The binder covers a largely helical surface of UvsY, where aromatic and aliphatic side chains from neighbouring helices form a hydrophobic patch bordered by polar and charged residues. The starting design is a 71-residue helical minibinder. All structures and binding effects described here are computed, not measured.

Target sequence: MWKTDSRLDDDLHDNDSIAIPQLHMKYMEFHNTYSLMKRERELEMKRLVRDKWLYYKGKAPASVYKEMPFDYKLTAKDEISMFIEADEEIQKIQYKIDYIEQVLFFLDGVLRMINNRTYHIKNAIEWKRFQSGM

Starting binder sequence: MDDRRRRRRLRRLLIRILALIDKLTDDQLSEVVNKIIAAGMNGDGHDDVDDFFMDLVETIEAFLDDDDDDD

The predicted pose of the binder on its target:
Amino acid sequence: MWKTDSRLDDDLHDNDSIAIPQLHMKYMEFHNTYSLMKRERELEMKRLVRDKWLYYKGKAPASVYKEMPFDYKLTAKDEISMFIEADEEIQKIQYKIDYIEQVLFFLDGVLRMINNRTYHIKNAIEWKRFQSGM
Amino acid sequence: MDDRRRRRRLRRLLIRILALIDKLTDDQLSEVVNKIIAAGMNGDGHDDVDDFFMDLVETIEAFLDDDDDDD
């Protein structure tokens, strides 16, 4: 005697089918958070570059030069660019942006892998049903 | 400072980690991802990043050694 209702209950107890969509949403939320962090750091970089350009030209507020003296007034665009590229504060923000980009690359890989797990679990369940129904 | 070399090394480590995480359980994967997320919020210097990813590779390898014993 086959238990129709009990068999449906067994088929609905697949925790992996429920847990994987929740995990995918969790990692998509991390991806969104890091995308916003990247945008925030990029805007911070633009502002810092402008402030540093003024600083190396000698046009920053006097309080800035009191804290960080710079006795030269750079006038050539290429010269100012060289000082900005070597500036430690600029390099720290660029390093943070680079790291965030790698985390986003990693999260893209994780999301692809989770999709593959869903596919493999679905195929295994269908194979078991096929064997049982026969 | 050679940012291009640093980016390439980090990318290579992440590709290797991605190749290994397919064998992790969902709980182990969540631990790895949480560590990477936390490091991104606290990471400030290159030494922290390099040491962190080397420790992460060791953690993943330890997870896989435990799984191999079951198999």

Each trial makes substitutions in the binder and is compared with the baseline, the best design up to that point.

In the first trial, S30M decreases predicted affinity. Ser30, in the binder's second helix, hydrogen-bonds to target Lys26, whereas methionine lies against Lys26, Tyr27 and Phe30. The added nonpolar contact apparently does not make up for the lost hydrogen bond.

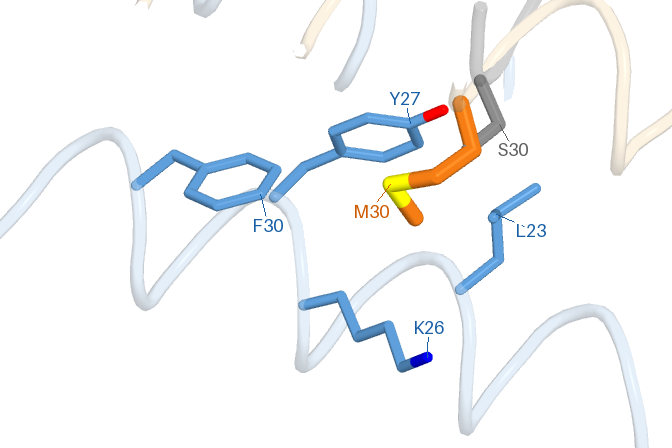
S30M near target Lys26, Tyr27 and Phe30, with the old side chain gray, the new one orange and target residues blue. In every panel, a dashed line is a polar contact in that particular model; the text follows the consensus of the predictions, so the two can differ.

With L14Y/V32I, predicted affinity decreases sharply, and no reliable complex emerges. Leu14, in the binder's first helix, sits against target Gln102, Phe105 and Phe106, while Val32 only grazes Phe106. Tyrosine may be too bulky for the leucine's site, though the two effects cannot be separated.

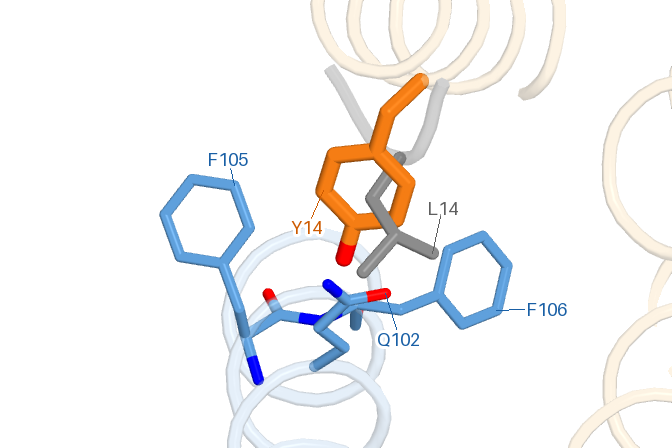
L14Y beside target Gln102, Phe105 and Phe106.

V33E causes a large decrease in predicted affinity. The binder's Val33 nestles among target Tyr27, Phe30, Phe106 and Val110, and the variant cannot be placed with certainty. Burying a carboxylate in such hydrophobic surroundings is probably costly.

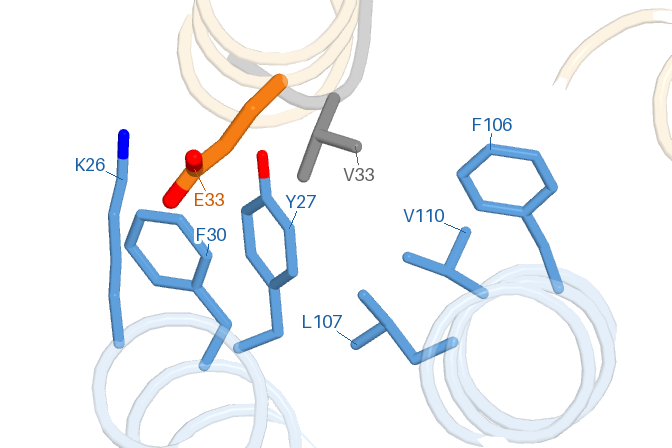
V33E, overlaid on the baseline pose, among target Tyr27, Phe30, Phe106 and Val110.

For I15V/L18K/L29F, predicted affinity decreases steeply and the binding mode becomes uncertain. In the baseline, Ile15 touches target Phe105, Leu18 covers Phe105, Phe106 and Gly109, and Leu29 meets Tyr27 and Met113. A charge at position 18 is a plausible cause, but the shorter valine or larger phenylalanine could contribute.

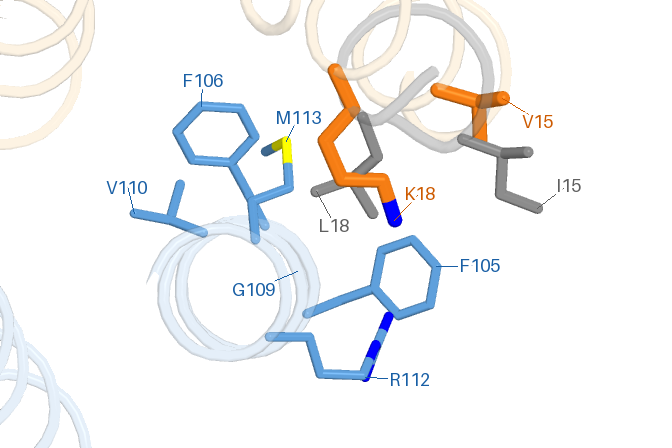
L18K and I15V near target Phe105, Phe106 and Gly109.

V49K increases predicted affinity and becomes the baseline. In the binder's third helix, Val49 contacts target Tyr95 and Tyr99. Lysine keeps only Tyr99, and the binder's Leu14 loses touch with Phe105. A lysine can lay its methylene groups along a ring while leaving its charge in water, but these contacts do not explain the gain.

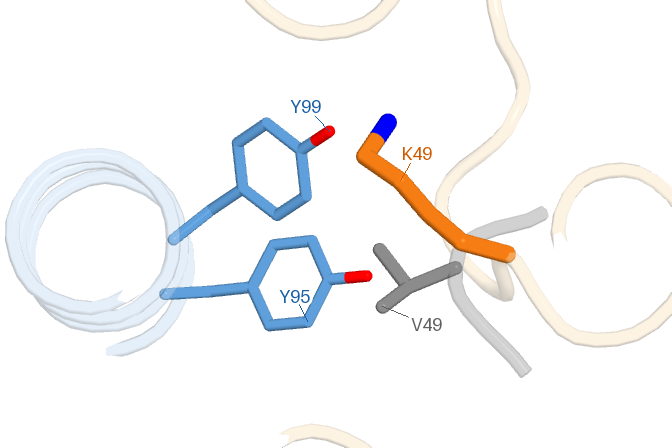
V49K beside target Tyr95 and Tyr99.

Predicted affinity decreases with I21R. The binder's Ile21 rests on target Val110 and Met113. Arginine keeps Met113 and makes a backbone hydrogen bond with Arg117, but gives up Val110. The binder shifts, bringing its Leu18 onto Val110 and Met113 while its Arg11 loses the hydrogen bond to Gln102. This site seems better suited to a compact nonpolar side chain.

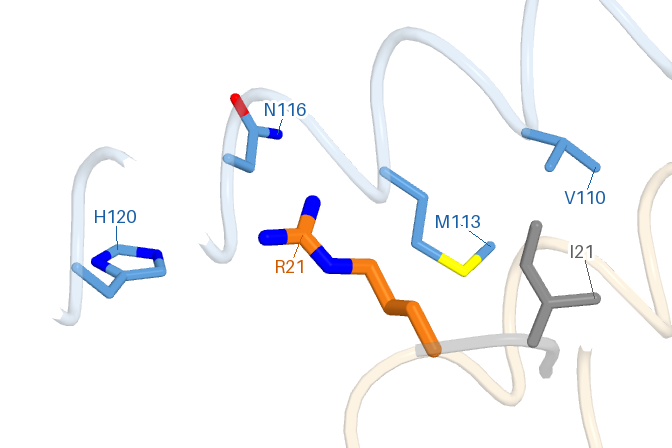
I21R near target Val110 and Met113.

The pair I17Y/M41I decreases predicted affinity greatly, leaving no dependable model of the complex. The binder's Ile17 normally touches target Phe106, and its Met41 lies against Tyr34 with a backbone hydrogen bond. Either a large ring beside Phe106 or a branched residue replacing the flexible methionine could disturb the fit.

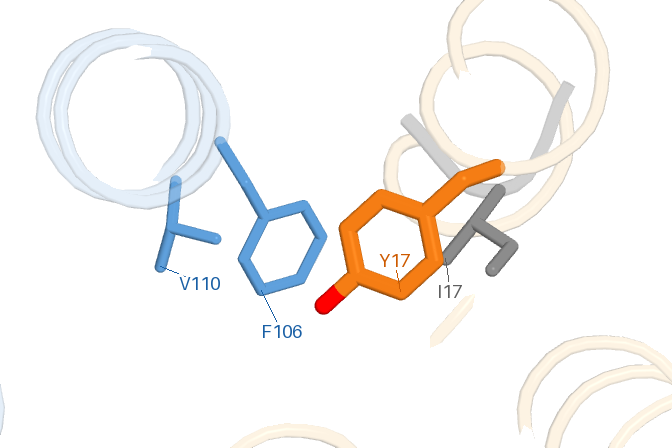
I17Y, overlaid on the baseline pose, near target Phe106 and Val110.

With L29I/G45H, predicted affinity increases, and both substitutions are carried forward. Isoleucine retains the leucine's contact with target Tyr27, and loop position 45 has no consistent partner before or after. Elsewhere in the binder, Leu18 gains target Val110, Ile21 trades Val110 for Phe106, and Asp44 reaches Met37, while Ile36 loses Val103 and its backbone hydrogen bond with Tyr99. The benefit may come from this repacking, but cannot be assigned to either substitution.

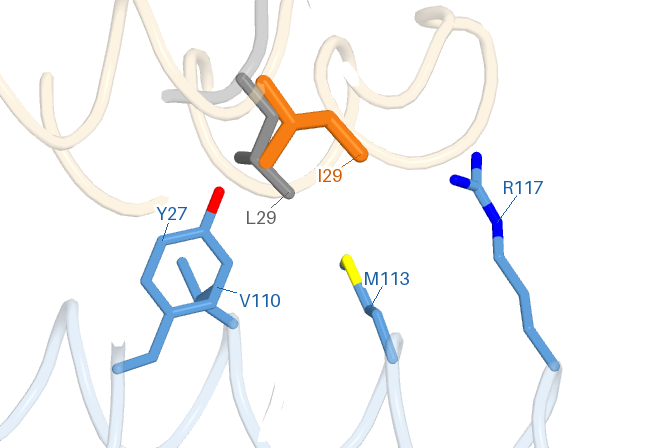
L29I near target Tyr27, Val110 and Met113.

L24D brings a steep decrease in predicted affinity. Leu24, in the loop between the binder's first two helices, makes a backbone hydrogen bond with target Arg117, and the variant has no well-defined placement. Aspartate could in principle keep that bond, so the leucine may matter for the binder's own fold.

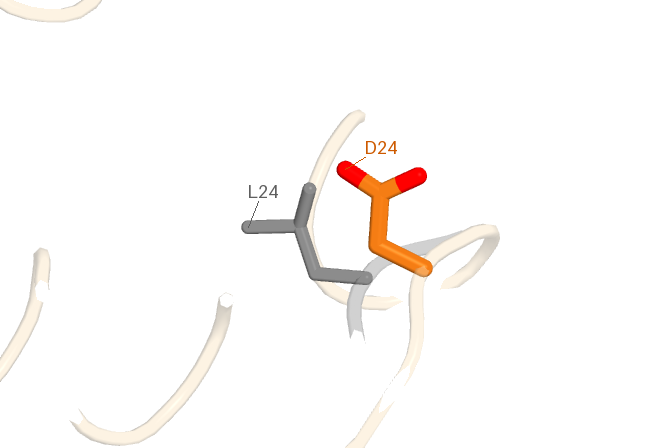
L24D, with no target residue close enough to be drawn.

Under F53N, predicted affinity decreases substantially. Phe53, in the binder's third helix, meets target Tyr99, whereas asparagine makes no lasting contact. The binder's Ile36 regains Tyr99 and Val103, but Leu18, Ile21 and Leu24 lose their respective links to Val110, Phe106 and Arg117. These distant changes suggest that the ring also helps position the binder's helices.

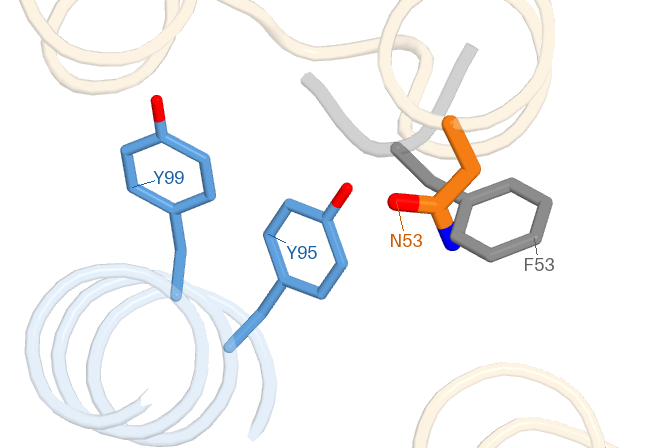
F53N beside target Tyr95 and Tyr99.

N34R/I37L/M41E increases predicted affinity, and all three substitutions enter the baseline. Arginine at 34 gives up the asparagine's hydrogen bond to target Lys26 and finds no steady partner. Position 37 moves from target Phe30, Tyr34 and Leu107 to Tyr34 and Val103, and position 41 leaves Thr33 and Tyr34 to form a salt bridge with Lys96. As the binder shifts, its Asp22 replaces its Asp26 as the partner of target Arg117, and its Ile21 regains Val110. The new charge pairing may help, although no substitution is tested alone.

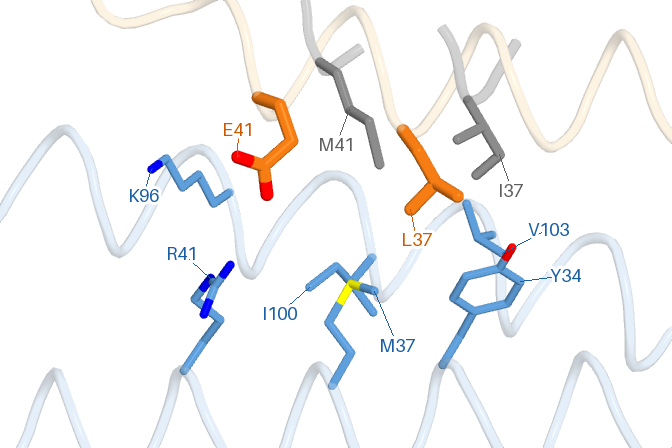
I37L and M41E near target Tyr34, Lys96 and Val103, with the old binder overlaid on the new pose.

D44P leaves predicted affinity essentially unchanged and is not retained. The binder's loop residue Asp44 contacts target Lys92, with a backbone hydrogen bond, while proline lies against Gln91 and Tyr95. The binder's His45 picks up Glu88 and Gln91, but its Leu14 loses Gln102 and its Glu41 no longer lies against Lys96. Gains and losses appear to cancel.

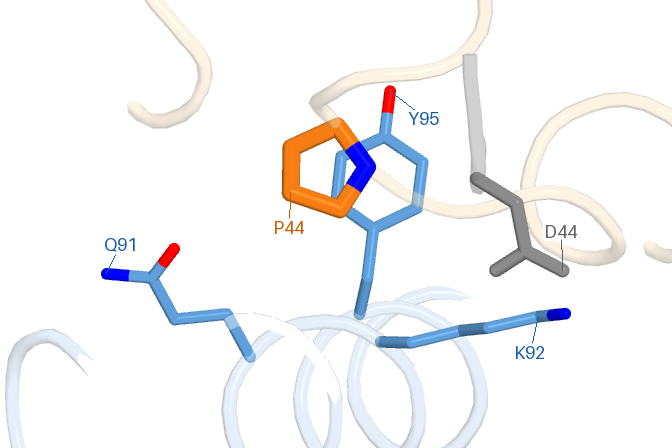
D44P near target Gln91, Lys92 and Tyr95, with the old binder overlaid on the new pose.

For R11L/L14A, the decrease in predicted affinity is large, and no trustworthy arrangement is found. The binder's Arg11 hydrogen-bonds to target Gln102 and lies along Phe105, next to the site Leu14 fills. Leucine at 11 cannot make that bond, and alanine at 14 probably leaves a gap.

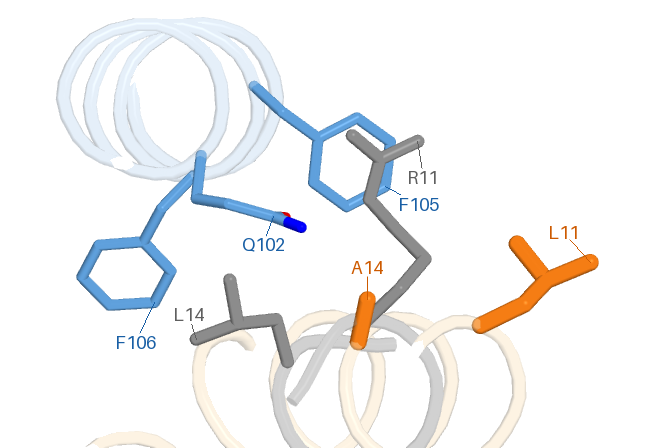
L14A and R11L, overlaid on the baseline pose, beside target Gln102, Phe105 and Phe106.

I21K/V32L decreases predicted affinity sharply, with the binder's position left unresolved. Its Ile21 now contacts target Phe106, Val110 and Met113, and its Val32 also rests on Phe106. The result fits the earlier sign that position 21 disfavors a positive charge, though the larger leucine may also crowd Phe106.

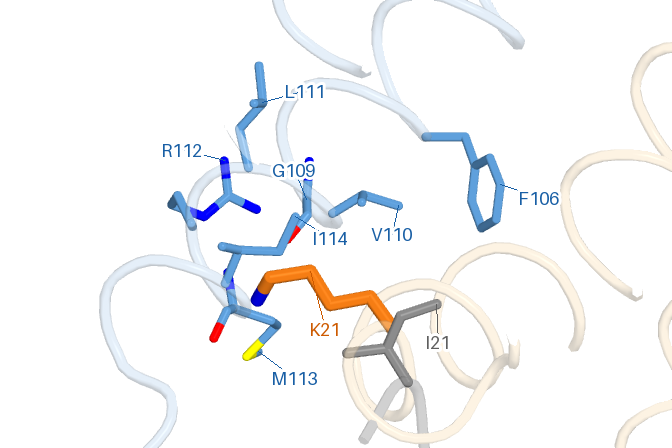
I21K, overlaid on the baseline pose, near target Phe106, Val110 and Met113.

With R11P, predicted affinity decreases greatly and no convincing complex forms in the model. Proline cannot reproduce the arginine's hydrogen bond to target Gln102 and is unlikely to reach Phe105. It may also kink the binder's first helix, so the loss need not reflect those contacts alone.

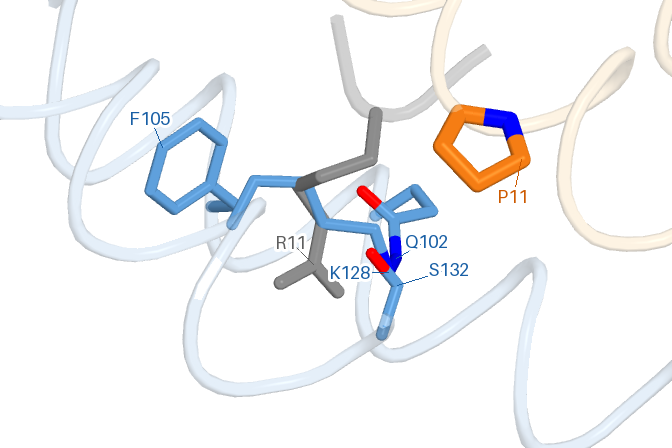
R11P near target Gln102 and Phe105.

The combination L18I/I36V/L37N produces a large decrease in predicted affinity and an uncertain binding mode. In the baseline, Leu18 covers target Phe105, Phe106 and Gly109, Ile36 meets Tyr99 and Val103, and Leu37 meets Tyr34 and Val103. Reshaping the first, shortening the second or making the third polar could each loosen the hydrophobic packing.

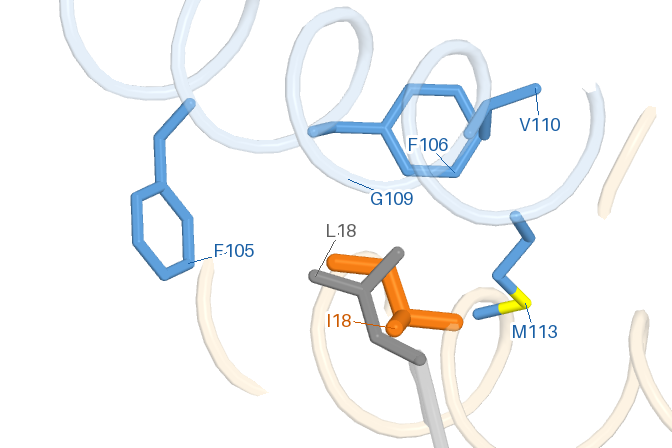
L18I near target Phe105, Phe106 and Gly109.

Predicted affinity decreases steeply with L14R. The leucine's contacts with target Gln102, Phe105 and Phe106 give way to no stable modelled interface. This trial isolates position 14 and, with the tyrosine and alanine variants, suggests that the site needs a medium-sized nonpolar residue.

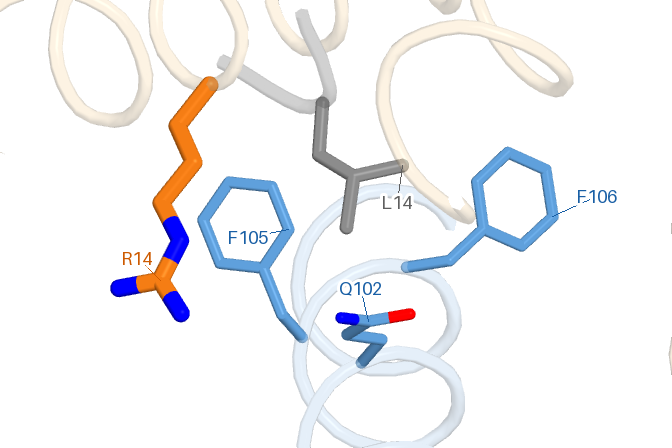
L14R beside target Gln102, Phe105 and Phe106.

V33M results in a large decrease in predicted affinity. The binder's Val33 touches target Tyr34 and Phe106, while methionine extends to Tyr27, Phe30, Phe106 and Leu107. Meanwhile, the binder's Arg7 and Arg11 lose their hydrogen bonds with Gln102, and its Leu37 leaves Val103. The longer side chain may wedge the partners apart. Taken with V33E, this suggests that size matters here as well as polarity.

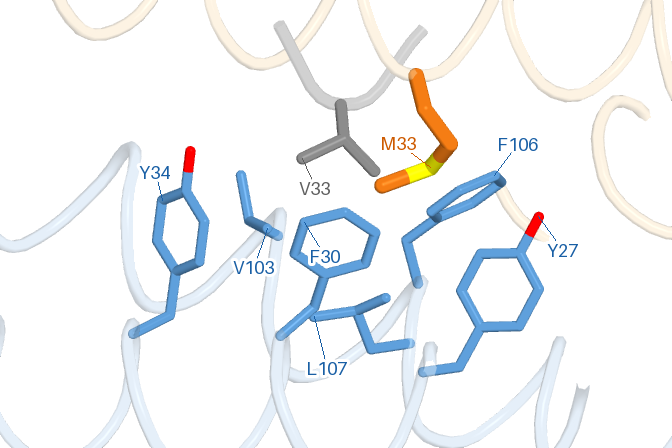
V33M among target Tyr27, Phe30, Tyr34, Phe106 and Leu107.

The best design overall carries L29I/N34R/I37L/M41E/G45H/V49K. Its predicted affinity is far higher than that of the starting design, and its interface is modelled with confidence.

Final binder sequence: MDDRRRRRRLRRLLIRILALIDKLTDDQISEVVRKILAAGENGDHHDDKDDFFMDLVETIEAFLDDDDDDD

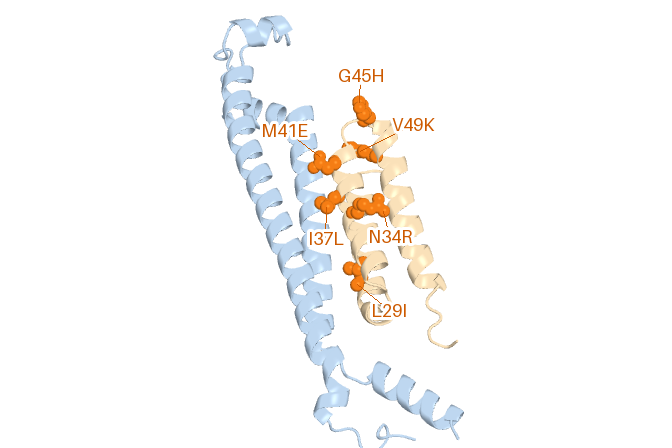
The final complex, with the target pale blue, the binder pale orange and the side chains that differ from the start shown as orange spheres.

The predictions favor a close-fitting aliphatic surface around target Phe106. Binder positions 14, 17, 18 and 21 in the first helix and 29, 32 and 33 in the second surround this ring, and 36 and 37 continue the patch over target Val103. The clearest evidence supports leucine at 14, isoleucine at 21 and the small valine at 33, while the others are tested only in combination. Around this core, the favored design uses Arg11 to hydrogen-bond with target Gln102, and Arg7, Asp22, Asp26 and Glu41 to pair with target Asp98, Arg117, Lys26 and Lys96, respectively. The predictions also favor lysine over valine at 49 and keeping Ser30, Leu24 and Phe53, although these three have no direct contact in the final model. They argue against charges in the hydrophobic patch, added bulk at 33, proline at 11, and polar replacements for the binder's Leu24 or Phe53.